Q: The target is a HEPN domain-containing protein from Eubacteriales, possibly a single domain of it: MEHEYKIELSKRRIELAHERMNTAGILLDAGDYKSVANRLYYAIFSAMRAVLALDGFDSKKHSGIIARFRQSYIKTGTFSTEMSKIIDDLEVIREDSDYDDFYIISKEDVMLQYQRAEFFVSEVERYLQVQYSQT

The starting binder is a nanobody, numbered sequentially along its chain: QVQLQESGGGLVQAGGSLRLSCAASGSIIRYSLVTWYRQAPGKQREWVATMNYDGATTYASSVEGRFTLSRDNAKNTVYLQMNSLKPEDTAVYYCNLKAFSKDYWGQGTQVTVSS

Modelled complex:
């Protein structure tokens, strides 16, 4: 029961990550680049929570999720250090877009971040599919 | 609409080489995450290798050192060079291209490695 719940929670969270990526694509087509950046951050955040669900770990703070993911999965070499850079950059862009009334992000910049988030989510999904098949 | 075509499969003896191609109908390879999968009869589809949009490559441990990804953006084509082939590499090989949350798949190309 506890193990099966962790798997189901993980699957739900990676599904949510994909939903947020899809929404980001719609917003990109509409030219709402600040909203794209927001969706991309929450997509990679959901992906991190999908991995940590298998460990039974959760936190009410975003920093807690990010720190644990870095410690357990990036520092250990399970995921590349590029994924840590992606987290950093999307955190900054989301904060700027949420709290800086004059912040403007170009289409080219948001497209680059989209590609980076897509890589992030894809790497997490590949790891998770292996983990799911071992059970 | 983007169309993908894999080619270069065939029958080869163990220890041999093949080069697979994945050609896209649009100028999209340079913006895409390109992944090769393979599927042997009765088995689940297996990740083989990924080329990131910036050209960085990663490989499954079962093929690392034997398989090499490359791309030609002018021809809108990705290549999978497969060396030192083993019977366990026998499968249908699929190219997947993901760009801006859209997935494109080819029909697959058969690789058969005889002992």
């Amino acid at each position: 029961m506890e193990h099966e719940y962790k798997i189901e929670l993980s699957k739900r969270r990676i599904e949510l990550a994909h939903e947020r990526m899809n929404t980001a694509g719609i917003l990109l087509d509409a030219g709402d680049y600040k909203s794209v950046a927001n969706r991309l951050y929450y997509a990679i955040f959901s992906a991190m929570r999908a991995v940590l669900a298998l460990d039974g770990f959760d936190s009410k703070k975003h920093s807690g999720i990010i720190a644990r993911f870095r410690q357990s999965y990036i520092k250990t070499g399970t995921f590349s250090t590029e994924m840590s850079k992606i987290i950093d950059d999307l955190e900054v862009i989301r904060e700027d877009s949420d709290y800086d009334d004059f912040y403007i992000i170009s289409k080219e910049d948001v497209m680059l971040q989209y590609q980076r988030a897509e890589f992030f989510v894809s790497e997490v999904e590949r790891y998770l599919q292996v983990q799911y098949s071992q059970t | 609409q983007v169309q993908l075509q894999e080619s270069g499969g065939g029958l080869v003896q163990a220890g041999g080489s093949l080069r697979l191609s994945c050609a896209a109908s649009g100028s999209i390879i340079r913006y895409s995450l390109v992944t090769w999968y393979r599927q042997a009869p009765g088995k689940q589809r297996e990740w083989v290798a990924t080329m990131n949009y910036d050209g960085a490559t990663t490989y499954a441990s079962s093929v690392e050192g034997r398989f090499t990804l490359s791309r030609d953006n002018a021809k809108n084509t990705v290549y999978l060079q497969m060396n030192s082939l083993k019977p366990e590499d026998t499968a249908v090989y699929y190219c997947n291209l993901k760009a801006f949350s859209k997935d494109y798949w080819g029909q697959g190309t058969q690789v058969t490695v005889s002992s």

Where do they meet?

A: On a helical face of the target. The binder's CDR1 and CDR2 lie around target L112, Q115, R116 and F119, its CDR3 around M111, Y114 and E118, and its framework W47 against R126. All structures and outcomes here are computed predictions, not laboratory measurements. Each variant is compared with the baseline, the best design so far.

Q: Binder N52, in CDR2, rests against target F119. Is the N52M variant a poorer binder than the baseline?

A: Yes, it is predicted to be poorer. No reliable pose emerges, so the cause is unclear, but a longer, greasier side chain beside F119 is not enough.

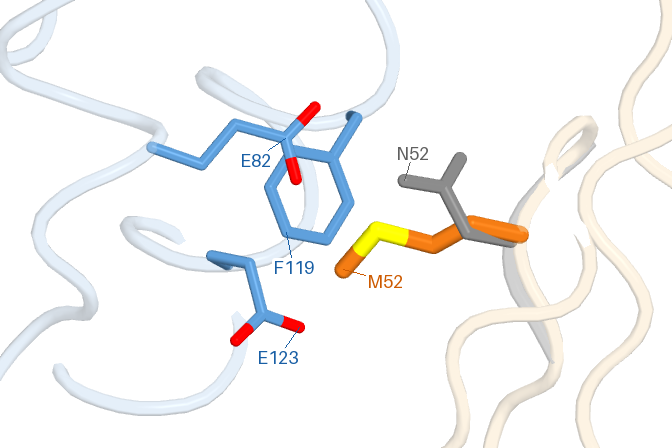
N52M overlaid on the earlier pose, with the old side chain gray, the new one orange and target E82, F119 and E123 blue. Each close-up shows one of several predicted models, with close polar atoms joined by dashes; the description keeps to bonds found in a majority of the models.

Q: N52T+A99F changes that position along with CDR3's A99, which grazes target E118. Does it bind worse?

A: Yes, it is predicted to bind worse, again with no dependable pose. Either threonine's branching or phenylalanine's bulk could be responsible.

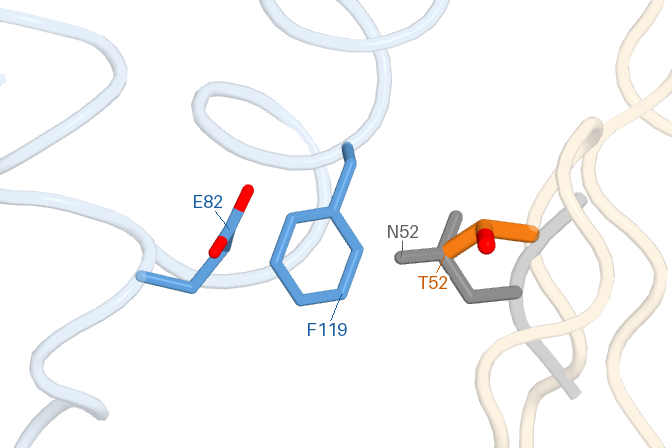
N52T with target E82 and F119.

Q: In CDR1, Y31 makes a backbone hydrogen bond to target Q115. How does Y31L affect the bound state?

A: The modelled bound state is stabilised, and Y31L joins the baseline. Leucine keeps the same bond, which needs no aromatic ring. The contacts don't explain the gain.

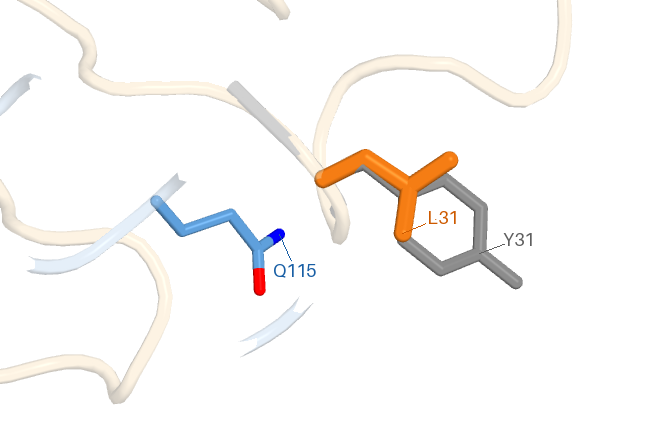
Y31L with target Q115.

Q: L31 holds that bond. In CDR3, F100 lies against target M111, Y114 and Q115, S101 hydrogen-bonds to Y114, and both make backbone bonds to E118. Where does L31K+F100N+S101K land?

A: Far below the baseline in the predictions, with no trustworthy pose. Losing a ring from a largely nonpolar patch may hurt, but so may either new lysine.

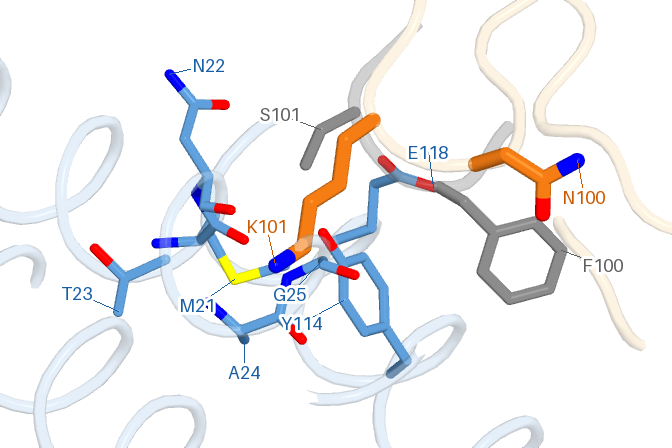
F100N+S101K overlaid on the earlier pose, near target M21, Y114 and E118.

Q: N52 still sits against target F119. What happens to binding with N52Y?

A: Predicted binding drops sharply, and the pose becomes uncertain. With the neighbouring residues as they are, there may be no room for a ring.

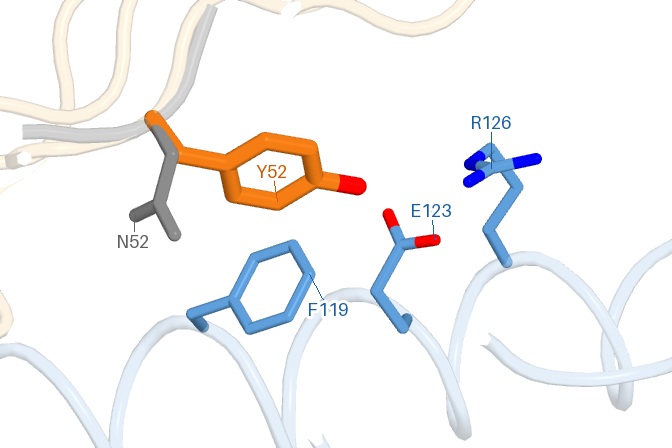
N52Y overlaid on the earlier pose, near target F119, E123 and R126.

Q: CDR3's K98 leans on target E118, and S101 bonds to Y114 and E118. Is K98H+S101L a poorer binder?

A: Yes, far poorer by prediction, and it finds no convincing pose. Histidine gives up a dependable positive charge beside a glutamate, while leucine adds bulk and removes a hydroxyl. Their effects can't be separated.

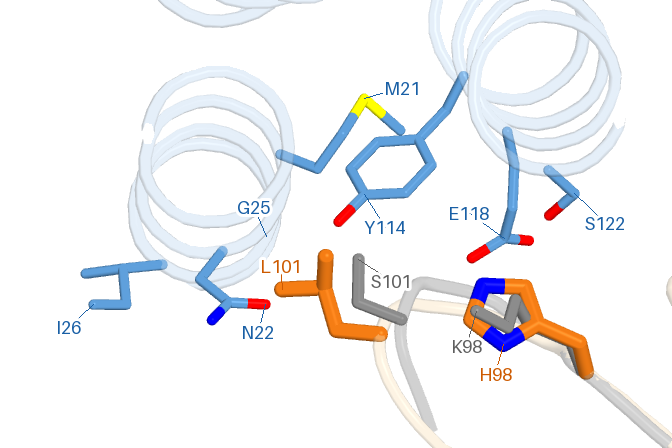
K98H+S101L overlaid on the earlier pose, near target Y114, E118 and S122.

Q: S101E alone replaces that serine beside target Y114 and E118. Does it bind worse?

A: Yes, it is expected to bind much worse, with no settled pose. Glutamate could repel E118, but variants with lysine or leucine here also fare badly, so size may be the common problem.

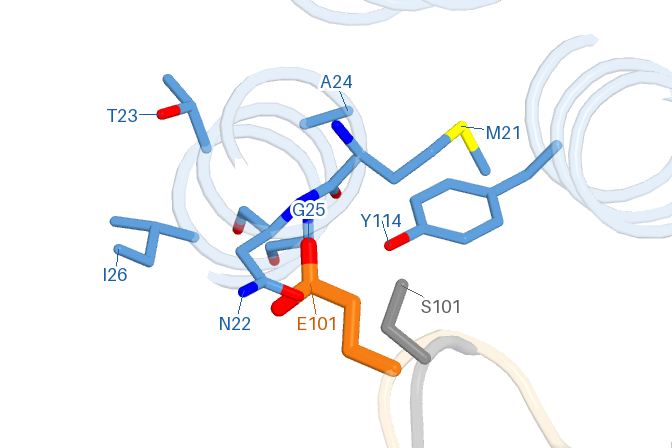
S101E overlaid on the earlier pose, near target M21, G25 and Y114.

Q: CDR1's S32 has no consistent contact with the target. What does S32A do to the bound state?

A: It is predicted to stabilise it, and S32A is carried forward. Alanine only brushes target Q115, but binder L33 now meets E118, and K98 and F100 gain backbone bonds to Q115. Dropping the hydroxyl may let the loops settle more closely.

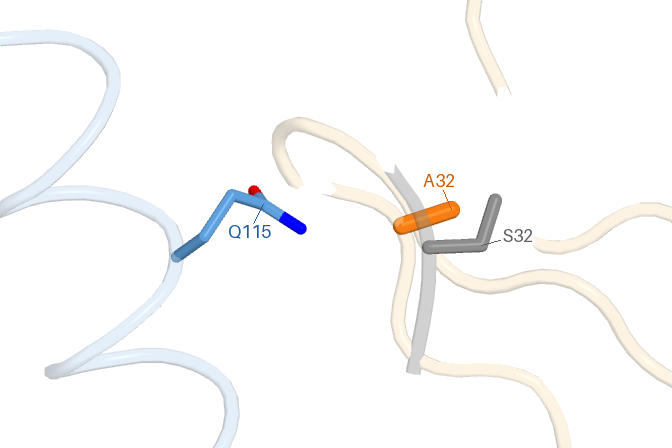
S32A with target Q115.

Q: CDR1's R30 makes no lasting contact, L31 touches target M111 and bonds to Q115, and F100 covers L28, M111, Y114 and Q115. Where does R30Q+L31I+F100D land?

A: Far below the baseline, with no reliable predicted pose. Aspartate puts a charge on a mostly nonpolar patch, making it a plausible culprit, though the other mutations may contribute.

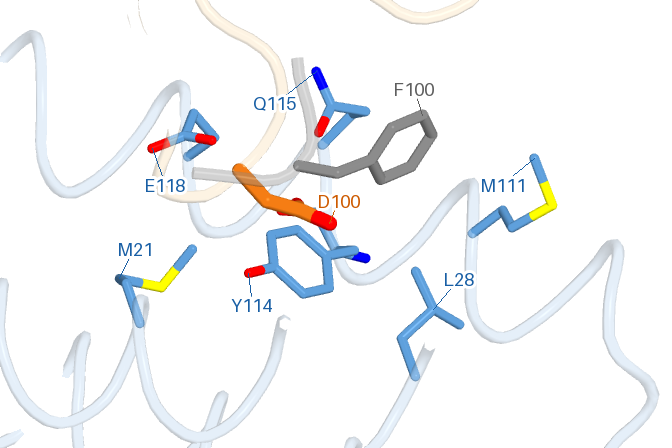
F100D overlaid on the earlier pose, near target L28, M111, Y114 and Q115.

Q: CDR2's Y53 hydrogen-bonds to target E82 and lies against L112, Q115, R116 and F119. R30 and CDR3's K102 have no regular contacts. What happens with R30Y+Y53F+K102H?

A: Predicted binding falls steeply, and no clear pose remains. Phenylalanine lacks the hydroxyl to bond with E82, but the variant also sheds two positive charges, so blame can't be assigned.

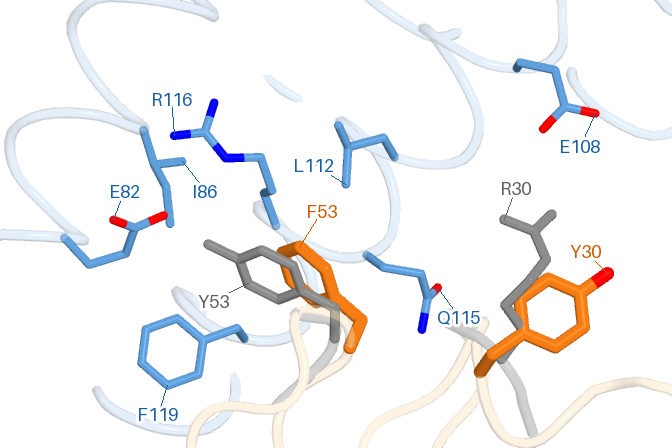
R30Y+Y53F overlaid on the earlier pose, near target E82, L112, R116 and F119.

Q: Y53L alone replaces the tyrosine that spans those target residues. Is it a poorer binder?

A: Yes, it is predicted to be much poorer, without a credible pose. Leucine offers neither the ring nor the hydroxyl, which suggests this part of the target favors a tyrosine.

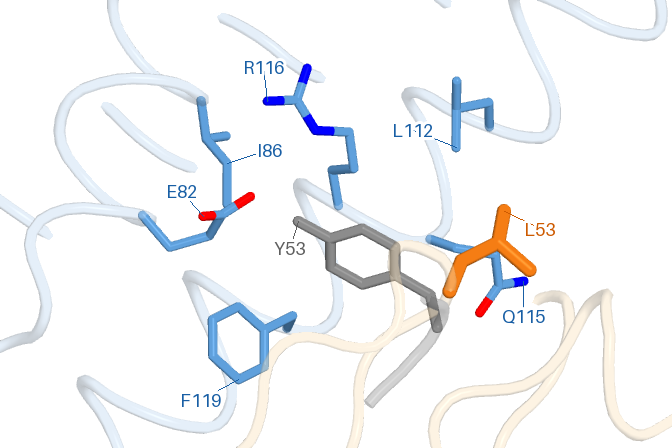
Y53L with target E82, L112, Q115, R116 and F119.

Q: N52Y+Y53L+T58I changes N52 beside target F119, Y53 with its bond to E82, and CDR2's T58, which has no steady contact. Does it bind worse?

A: No, it is predicted to bind far better, and becomes the baseline. The pose shifts, and Y52 takes over much of Y53's role, bonding to target E82 and lying against E82, L112, Q115 and R116. L53 touches M111 and Q115, with a backbone bond to Q115, while I58 meets E82 and F119.

Elsewhere, binder L33 reaches target Q115, and framework Y37 and Q44 reach R126 and V130. W47 leaves R126, K98 loses its bond to Q115, and binder D54 no longer sits near the like-charged E82.

N52Y and Y53L each do badly alone, so together they may work by supplying one tyrosine for a spot that fits only one. I58's share isn't isolated.

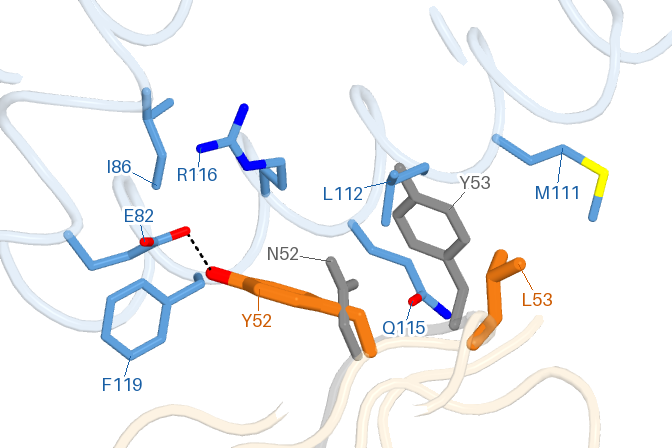
N52Y+Y53L, with the old binder overlaid on the new pose, near target E82, L112, Q115, R116 and F119.

Q: CDR2's A56 has no persistent target contact. How does A56S affect the bound state?

A: The predicted bound state is essentially unaltered, and the baseline keeps alanine. Serine finds no steady partner either, so the small change probably goes unnoticed.

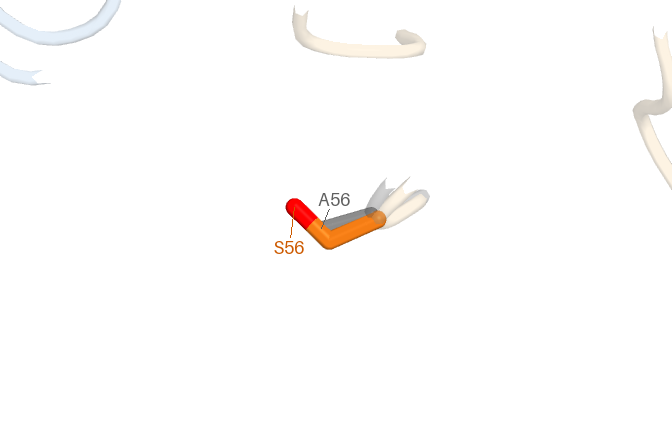
A56S, with no target residue close enough to draw.

Q: A99 now has no stable contact, and S101 only grazes target Y114. Where does A99D+S101G land?

A: Above the baseline in the predictions, so both mutations are kept. D99 has no steady contact, but G101 makes a backbone bond to target E118, and F100 gains contact with L28 and Y114. The CDR1 backbone bond to Q115 passes from L31 to A32, while Y52 loses its packing against E82 and L53 leaves M111. Glycine's flexibility may help CDR3 fit, though D99 could matter too.

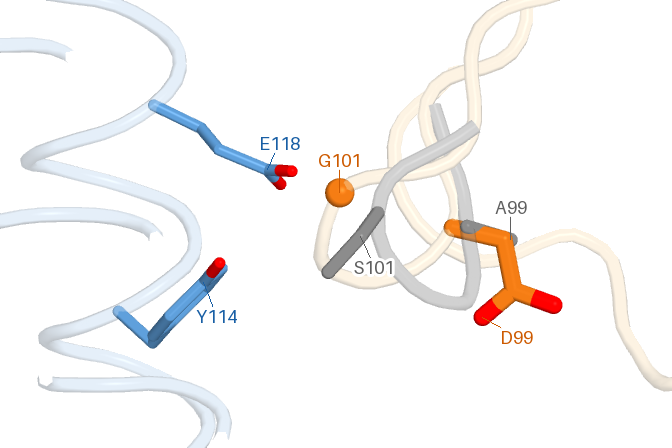
A99D+S101G with target Y114 and E118.

Q: L53 makes a backbone hydrogen bond to target Q115. What happens to binding with L53P?

A: Predicted binding decreases greatly. Proline touches Q115 without that bond, and the backbone bonds from A32 to Q115 and G101 to E118 vanish. L31 regains its bond to Q115, and Y52 and D54 touch target E82 and L112, but this doesn't compensate. Proline's rigid backbone, lacking an amide hydrogen, probably unsettles the network.

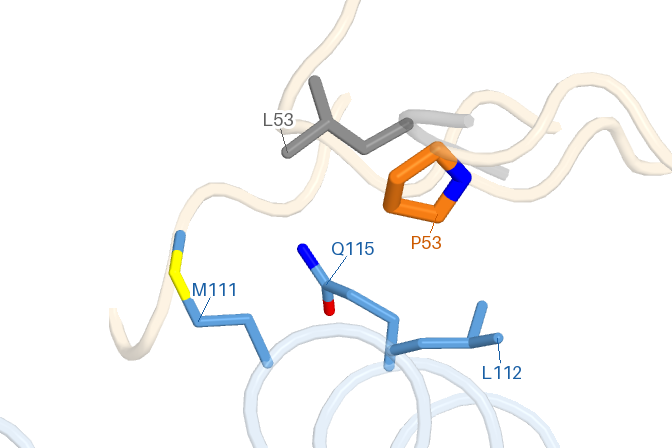
L53P with target M111, L112 and Q115.

Q: A32 and G101 make backbone bonds to target Q115 and E118, while Y52 bonds to E82 and lies against L112, Q115 and R116. Is A32S+Y52M+G101S a poorer binder?

A: Yes, far poorer by prediction, with no dependable pose. Methionine leaves neither position 52 nor 53 with a tyrosine for E82, but two starting serines also return, so the loss can't be pinned on it alone.

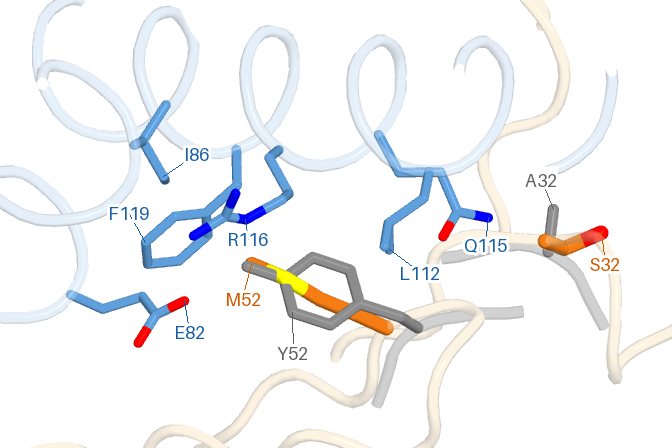
A32S+Y52M with target E82, L112, Q115 and R116.

Q: Which design is best overall?

A: The one carrying Y31L+S32A+N52Y+Y53L+T58I+A99D+S101G, which has a confidently modelled interface and is predicted to bind far better than the start: QVQLQESGGGLVQAGGSLRLSCAASGSIIRLALVTWYRQAPGKQREWVATMYLDGATIYASSVEGRFTLSRDNAKNTVYLQMNSLKPEDTAVYYCNLKDFGKDYWGQGTQVTVSS

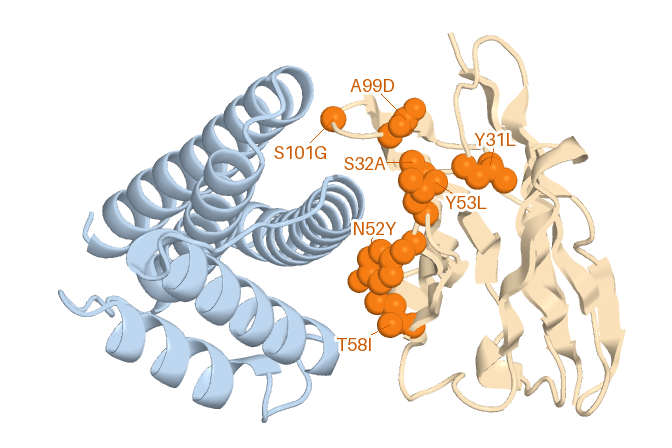
The final complex, with the target pale blue, the binder pale orange and side chains that differ from the start as orange spheres.

Q: What does this target want from a binder?

A: The predictions favor a CDR2 tyrosine that bonds to target E82 and lies along L112, Q115 and R116. It does best at binder position 52, accompanied by L53 and I58. In CDR3 they favor keeping the aromatic F100 over target L28, M111, Y114 and Q115, and K98 beside E118, though neither is changed alone.

Backbone bonds matter as well, from binder 32 and 53 to target Q115 and from 101 to E118, with small side chains favored at 32 and 101. Binder L33, W47, T50 and I58 surround target F119, while framework Y37, Q44 and R45 extend the interface across E123, R126 and V130.

The predictions disfavor proline at 53, large side chains at 101, and having tyrosine at both 52 and 53 or at neither. Variants with a polar or charged residue at 100 also fare badly. Neighbouring positions are best judged together, since mutations that each lower predicted binding can be part of a combination that raises it.